The target is a bacterial O-acetyl-ADP-ribose deacetylase.

Target sequence: MGDKLRLLKEDITQLHVDAIVNAANNALEDGAGVNGAIHKAAGPELNIACRALHNCPVGQAKITKGFNLQAKYIIHTVGPIWRGGNKGESKLLASCYYESLKLALENNIANIAFPAISCGIFGYPANQAAIVAIKETANFIELHPEITMVYFVCPEESAFEAYEQALNTYCHE

Starting binder sequence: NLFAAFAGASEEELRAMRQMFRRIYREPGAAANNAAREYARRTGLEDLFYAFLDFIQENYGDFDDDFFRRLLRRR

Backbone model:
């Protein structure tokens, strides 16, 4: 189980995987940050595909092709804004992972890479977000062995350290 | 919404908000977000703070200084 979950400090847009996950907005529009980097690397056809999908509610996920990326697919999910922890943030974040993995299963995706959803400008504490991410993905892949590898991609040191600690804790339980 | 909240804020309040979000953009994470949220609470700017995050979540997954400068100029 623990050998199916890996932490990477790389550029998610350069990964050779079946799917990468995009930290998207509700309108599925181009932007900055991870979302902007993915749109830039995938090319302009991604914007056209996203408009055909219309929107994605917080906690939900949508799928497009990877276009000019090395990844075959992009799964777009919208994470919660951190408002102190008592507004259902953990449930919404868990739903991002669940719905993304469900789409992966439905599209015969065996390996998938996640960014640290909501840990940027939306301010989700990385230690708490990592626990949710690891627990939800581990539970899913236990029931669905078709998913053979999940990467957590954390190029920033603070998120990387939080995911590293959460992964170590999960593996010793 | 963001534009309504911007119309009601003083120029000094908007410049303070710009600096808080510039820090969040440069140092994404809970520490910068918590500092900005606490400042907004102390100064009565919480509505503006969350209106901006809501705008980004709804339409724009992140921001840059050029966007914020354009918004200030539109006033």
């Amino acid at each position: 189980m623990g050998d199916k979950l890996r932490l990477l400090k790389e550029d998610i847009t350069q990964l050779h995987v079946d799917a990468i996950v995009n930290a998207a907005n509700n309108a599925l529009e181009d932007g900055a940050g991870v979302n902007g980097a993915i749109h830039k690397a995938a090319g302009p056809e991604l914007n056209i595909a996203c408009r055909a999908l219309h929107n994605c509610p917080v906690g939900q996920a949508k799928i497009t092709k990877g276009f000019n990326l090395q990844a075959k697919y992009i799964i777009h999910t919208v994470g919660p804004i951190w408002r102190g922890g008592n507004k259902g943030e953990s449930k919404l974040l868990a739903s991002c992972y669940y719905e993304s993995l469900k789409l992966a299963l439905e599209n015969n995706i065996a390996n998938i890479a996640f960014p640290a959803i909501s840990c940027g400008i939306f301010g989700y504490p990385a230690n708490q977000a990592a626990i949710v991410a690891i627990k939800e993905t581990a539970n899913f892949i236990e029931l669905h062995p078709e998913i053979t590898m999940v990467y957590f991609v954390c190029p920033e040191e603070s998120a990387f350290e939080a995911y590293e600690q959460a992964l170590n804790t999960y593996c010793h339980e | 919404n963001l534009f309504a909240a911007f119309a009601g804020a003083s120029e000094e309040e908007l410049r303070a908000m710009r600096q808080m979000f510039r820090r969040i953009y440069r140092e994404p994470g809970a520490a910068a977000n918590n500092a900005a949220r606490e400042y907004a609470r102390r100064t009565g700017l919480e509505d503006l703070f969350y209106a901006f995050l809501d705008f980004i979540q709804e339409n724009y997954g992140d921001f840059d200084d050029d966007f914020f400068r354009r918004l200030l100029r539109r006033r």

Nothing was measured in the laboratory: all structures and effects on binding are computed predictions.

## Variant 1: positions 37 and 56

The binder with threonine in place of Arg37 and glycine in place of Ile56 was predicted to engage the target less strongly than the parent sequence did. Arg37 had grazed the target's Trp82, whereas threonine made no lasting contact. Glycine gave up Ile56's light contacts with the target's Ile121 and Phe122, and its flexibility may also have loosened the binder's fourth helix.

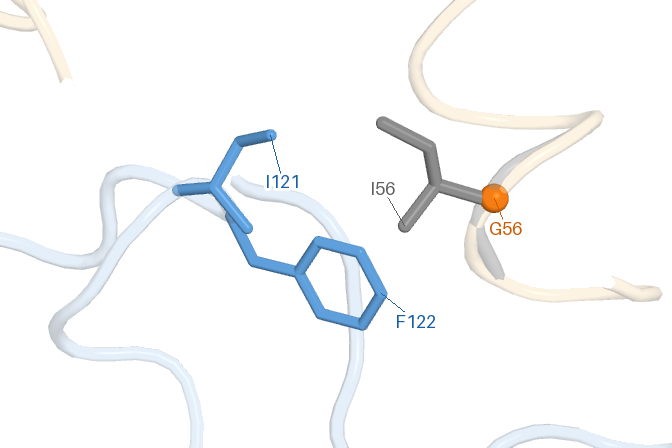
Glycine in place of Ile56 near Ile121 and Phe122, with the old side chain gray, the new one orange and target residues blue. Here and below, any dashes link polar atoms that lie close in one sampled model; the text goes by what most predictions agree on, which may be fewer bonds.

## Variant 2: positions 50 and 61

The variant with aspartate in place of Tyr50 and serine in place of Gly61 seemed, in the model, to bind far more weakly than the parent sequence. Tyr50 had packed against the target's Ile81 and Arg83. Aspartate formed a salt bridge with Arg83 but lost that packing, perhaps a poor exchange. The slight contact made by loop position 61 moved from the target's Asn25 to Gly31 and Ala32.

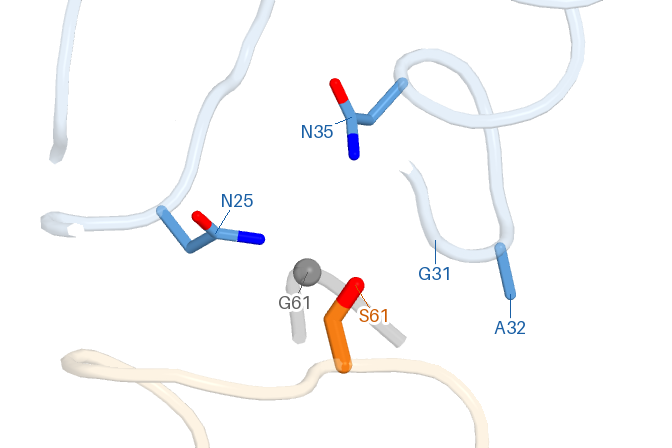
Serine in place of Gly61, with the target's Asn25, Gly31, Ala32 and Asn35.

## Variant 3: positions 21 and 57

When it came to tyrosine in place of Phe21 and valine in place of Gln57, predicted binding got much worse. Phe21 had only brushed the target's Ile121, but Gln57 had nestled against the target's Val58, Ile81 and Phe122 and hydrogen-bonded to the backbones of Asn26 and Gly79. Valine is shorter and lacks an amide, which may explain the decline, although the variant could not be placed reliably enough to read its contacts.

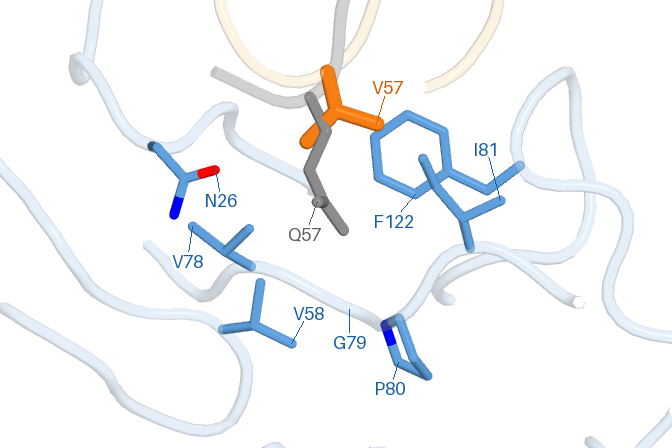
Valine in place of Gln57, with target residues including Asn26, Val58, Gly79, Ile81 and Phe122.

## Variant 4: positions 56 and 58

The complex bearing proline in place of Ile56 and serine in place of Glu58 was predicted to be looser than that of the parent sequence. Proline rested against the target's Glu29, and serine lacked Glu58's backbone hydrogen bond to the target's Ala27. The binder shifted, separating its Asp54 from the target's Arg83 and its Gln57 from Asn26 and Val58. Proline cannot donate a backbone hydrogen bond and may have distorted the fourth helix.

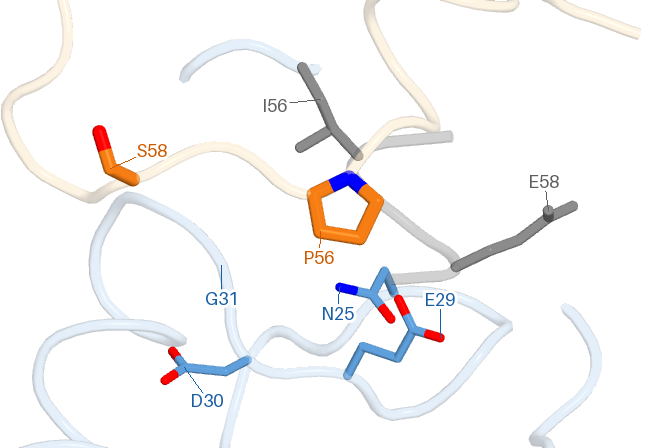
Proline in place of Ile56 and serine in place of Glu58 near the target's Asn25, Glu29 and Gly31, with the old binder overlaid on the new pose.

## Variant 5: positions 33 and 57

With aspartate in place of Asn33 and glutamate in place of Gln57, the binder was expected to engage the target less strongly than the parent sequence did. Much of the packing survived, but position 33 lost its hydrogen bond to the target's Ile121 backbone, and position 57 its bond to Gly79. Unlike amides, charged carboxylates cannot donate hydrogen bonds, which may have outweighed contacts gained elsewhere.

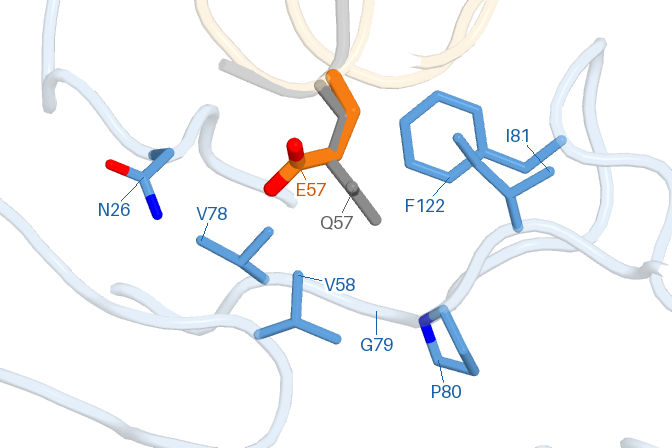
Glutamate in place of Gln57, with target residues including Asn26, Val58, Gly79, Ile81 and Phe122.

## Variant 6: positions 18 and 31

The variant with leucine in place of Arg18 and proline in place of Ala31 appeared, by prediction, to bind more strongly than the parent sequence. Neither position held a contact before or after, yet the binder's Asn33 and Arg37 gained hydrogen bonds to the target's backbone at Gly120 and Phe122, respectively. Proline may have stiffened the loop leading to them. Both changes were carried forward.

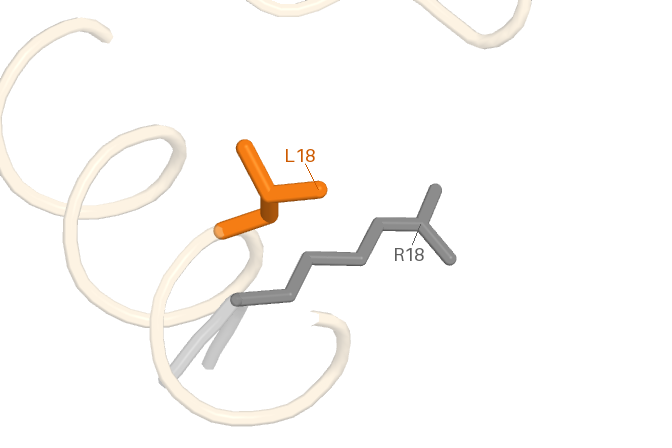
Leucine in place of Arg18, with no target residue close enough to draw.

## Variant 7: positions 28 and 30

For phenylalanine in place of Pro28 and glycine in place of Ala30, computed binding got better. Pro28 had grazed the target's Glu156, and neither new residue made a stable contact, so the benefit was probably indirect. The binder settled differently: its Pro31 replaced Phe21 and Ile24 against the target's Ile121, while its Ala32 met the target's Gly123 and its Gln57 reached Val78. This variant became the parent sequence.

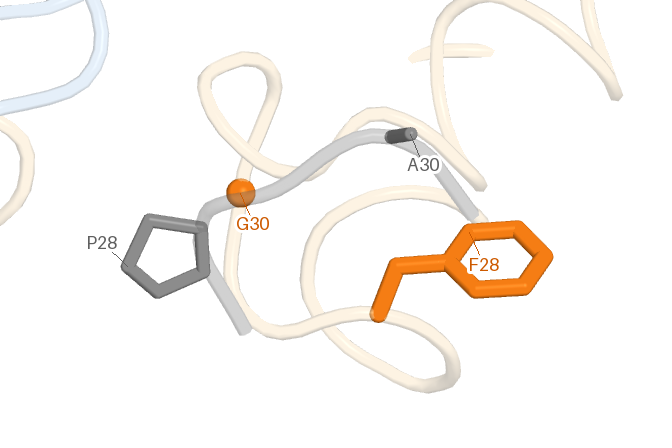
Phenylalanine in place of Pro28 and glycine in place of Ala30, with the old binder overlaid on the new pose and no target residue near enough to draw.

## Variant 8: positions 6 and 28

The modelled complex with leucine in place of Phe6 and proline in place of Phe28 was likely looser than that of the parent sequence. Position 6 made no contact either way. The restored proline packed on the target's Gly120, but the contacts just gained by the binder's Pro31, Ala32 and Gln57 vanished. This reversal suggested that position 28 helped set the pose.

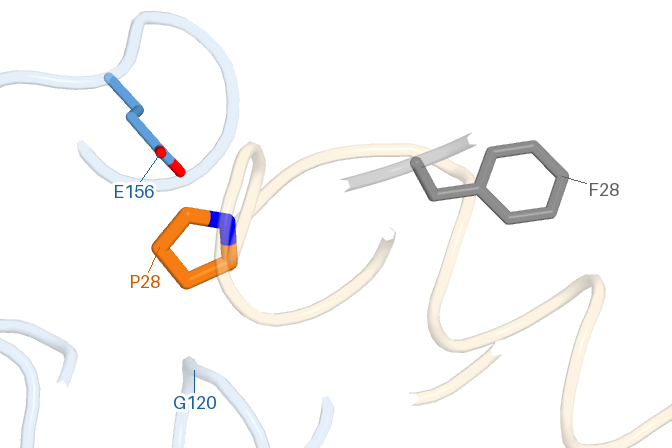
Proline in place of Phe28 near the target's Gly120 and Glu156, with the old binder overlaid on the new pose.

## Variant 9: positions 23 and 33

The binder carrying alanine in place of Arg23 and serine in place of Asn33 was predicted to engage the target far less strongly than the parent sequence did. Neither position had a persistent contact before or after. The binder's Arg37 traded packing on the target's Trp82 for a bond to the Phe122 backbone, and its Ala32 and Ile56 lost some packing. These differences did not readily explain so large a drop.

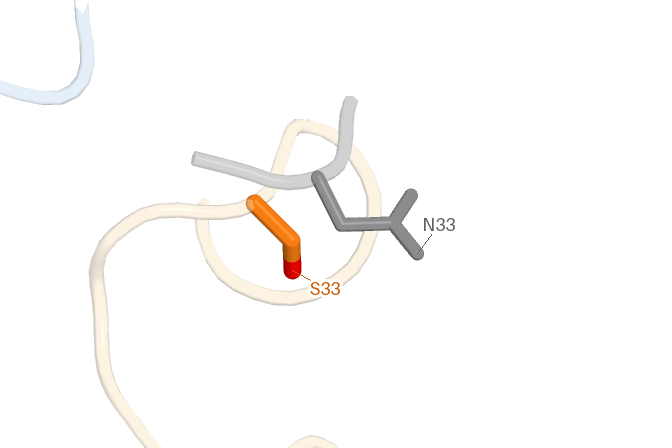
Serine in place of Asn33, with no target residue close enough to draw.

## Variant 10: positions 60 and 61

The variant with asparagine in place of Tyr60 and serine in place of Gly61 seemed, computationally, to bind more weakly than the parent sequence. Tyr60 had lain against the target's Gly31, its backbone hydrogen-bonded to Asn25 and Asn35. Asparagine merely packed on the target's Asn25, serine lost glycine's light contacts, and the binder shifted. An aromatic ring may suit the exposed backbone at Gly31, and the binder's loop may need glycine's freedom to turn.

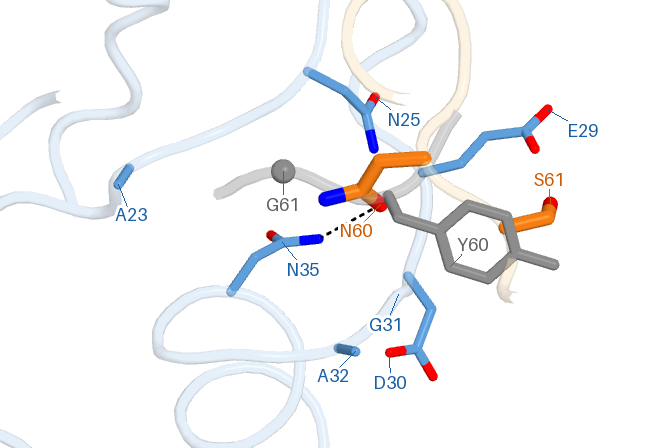
Asparagine in place of Tyr60 and serine in place of Gly61, with target residues including Asn25, Gly31 and Asn35.

## Variant 11: positions 54 and 60

With glutamine in place of Asp54 and arginine in place of Tyr60, predicted binding got worse. Neutral glutamine could not keep the salt bridge to the target's Arg83. Arginine formed another with the target's Glu29 but abandoned Tyr60's contacts as the binder moved. The new charge pair apparently did not repay these losses.

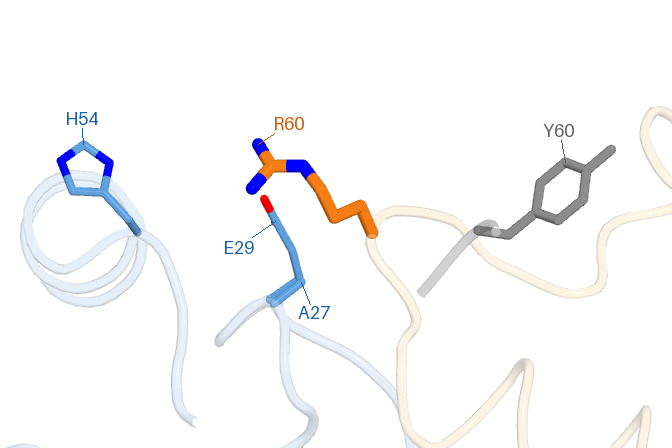
Arginine in place of Tyr60 near the target's Ala27, Glu29 and His54, with the old binder overlaid on the new pose.

## Variant 12: positions 25, 33 and 65

The complex bearing asparagine in place of Tyr25, serine in place of Asn33 and glutamate in place of Asp65 was predicted to be tighter than that of the parent sequence. Asp65 had made a backbone hydrogen bond to the target's Glu156, but with their negative charges close together. Glutamate instead brushed the target's Ile121, possibly easing the repulsion.

Positions 25 and 33 made no stable contact, while the binder's Arg37 and Tyr60 gained bonds to the target's backbone at Phe122 and Ala32, respectively. Ser33 had also appeared in variant 9, so it was evidently not harmful in every setting. All three changes were kept.

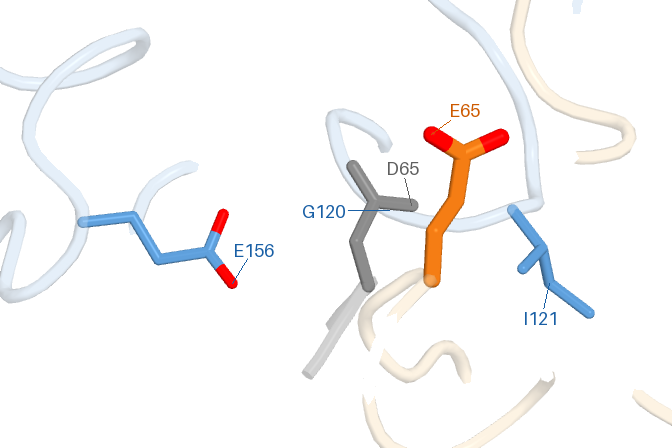
Glutamate in place of Asp65, with the target's Gly120, Ile121 and Glu156.

## Variant 13: positions 59 and 69

The binder with glycine in place of Asn59 and serine in place of Arg69 was expected to engage the target much less strongly than the parent sequence did. Position 69 made no contact either way. Asn59's backbone had hydrogen-bonded to the target's Asn25, which glycine only skimmed. The binder shifted, and its Glu58 and Tyr60 lost bonds to the target's Asn26 and Asn25, respectively.

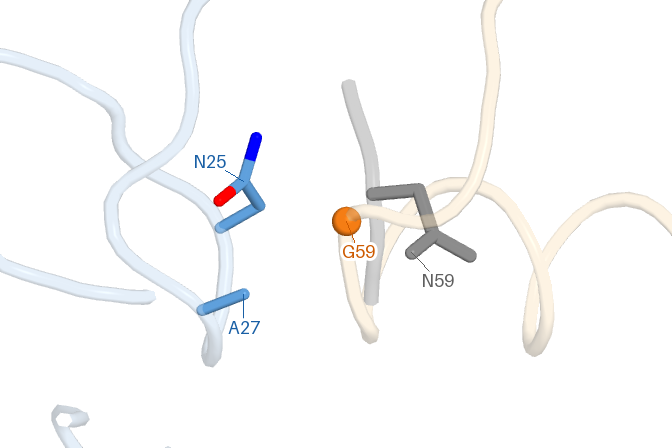
Glycine in place of Asn59, with the target's Asn25 and Ala27.

## Variant 14: positions 4 and 59

The variant with glutamate in place of Ala4 and glycine in place of Asn59 appeared, in the model, to bind far more weakly than the parent sequence. Position 4 had no steady partner in either form. The bond from position 59 to the target's Asn25 again disappeared, and the binder's Gln57 left Val78. Glycine can form the same backbone bond, so the likelier problem was a more flexible helix end.

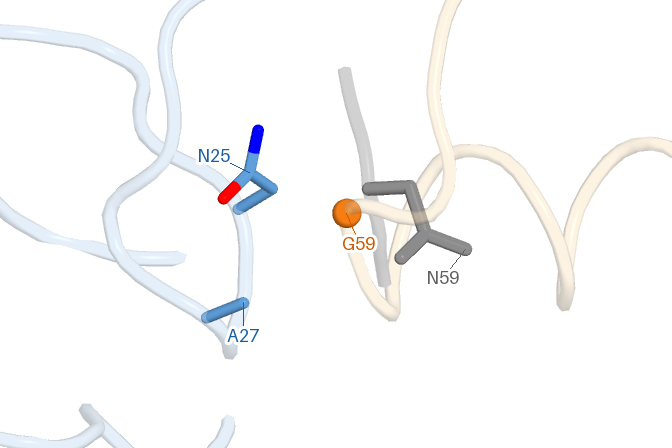
Glycine in place of Asn59, beside the target's Asn25 and Ala27.

## Variant 15: positions 19, 24 and 59

When it came to glutamate in place of Gln19, leucine in place of Ile24 and glycine in place of Asn59, computed binding got much worse. Position 19 remained without contacts. Leucine gained packing on the target's Ile121, but the binder's Pro31 lost it, and the bonds from positions 58 and 59 to the target's Asn26 and Asn25 broke again. Similar losses with different companion changes implicated Gly59, though it was never tried alone.

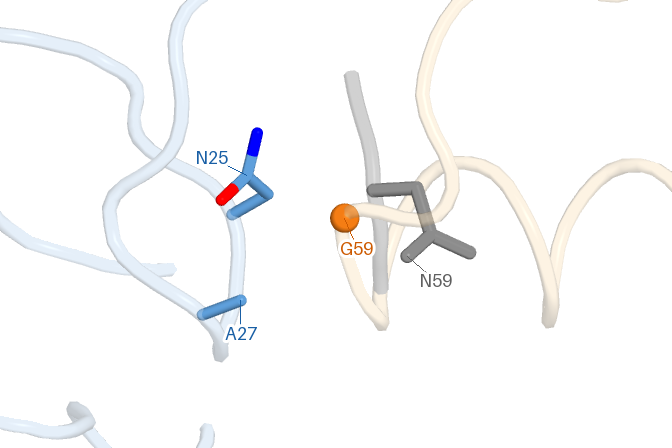
Glycine in place of Asn59, near the target's Asn25 and Ala27.

## What the target wants

Variant 12 was the best overall, with a confidently modelled interface and far better predicted binding than the starting binder. It carried Leu18, Asn25, Phe28, Gly30, Pro31, Ser33 and Glu65.

Final binder sequence: NLFAAFAGASEEELRAMLQMFRRINREFGGPASNAAREYARRTGLEDLFYAFLDFIQENYGDFDEDFFRRLLRRR

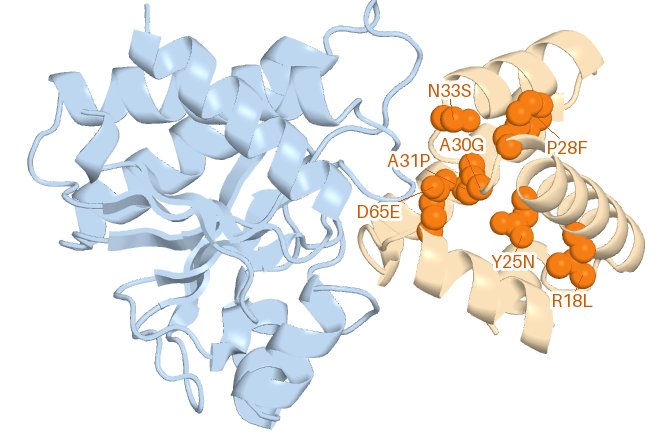
The final complex, with the target pale blue, the binder pale orange and side chains that differ from the start as orange spheres.

The predictions favored preserving the binder's fourth helix: aromatic Tyr50 and hydrophobic Leu53 against the target's Ile81, acidic Asp54 opposite Arg83, and Gln57 for its reach and hydrogen-bonding amide. The backbone of binder residues 58 to 60 held the target's Asn25 to Ala27, with Tyr60's ring suited to Gly31.

The target's loop from Ser118 to Phe122 took polar side chains against its backbone, supplied by the binder's Arg37 and Asp62, and nonpolar ones against Ile121, supplied by Pro31, Phe63 and Phe68.

The predictions disfavored glycine or proline at binder position 56, glycine at 59, serine at 61, and trading aromatic packing for salt bridges. Acidic residues near the target's Glu156, where the binder's Asp64 remained, may also be worth avoiding. Because changes always came in groups, these preferences for individual residues remain inferences.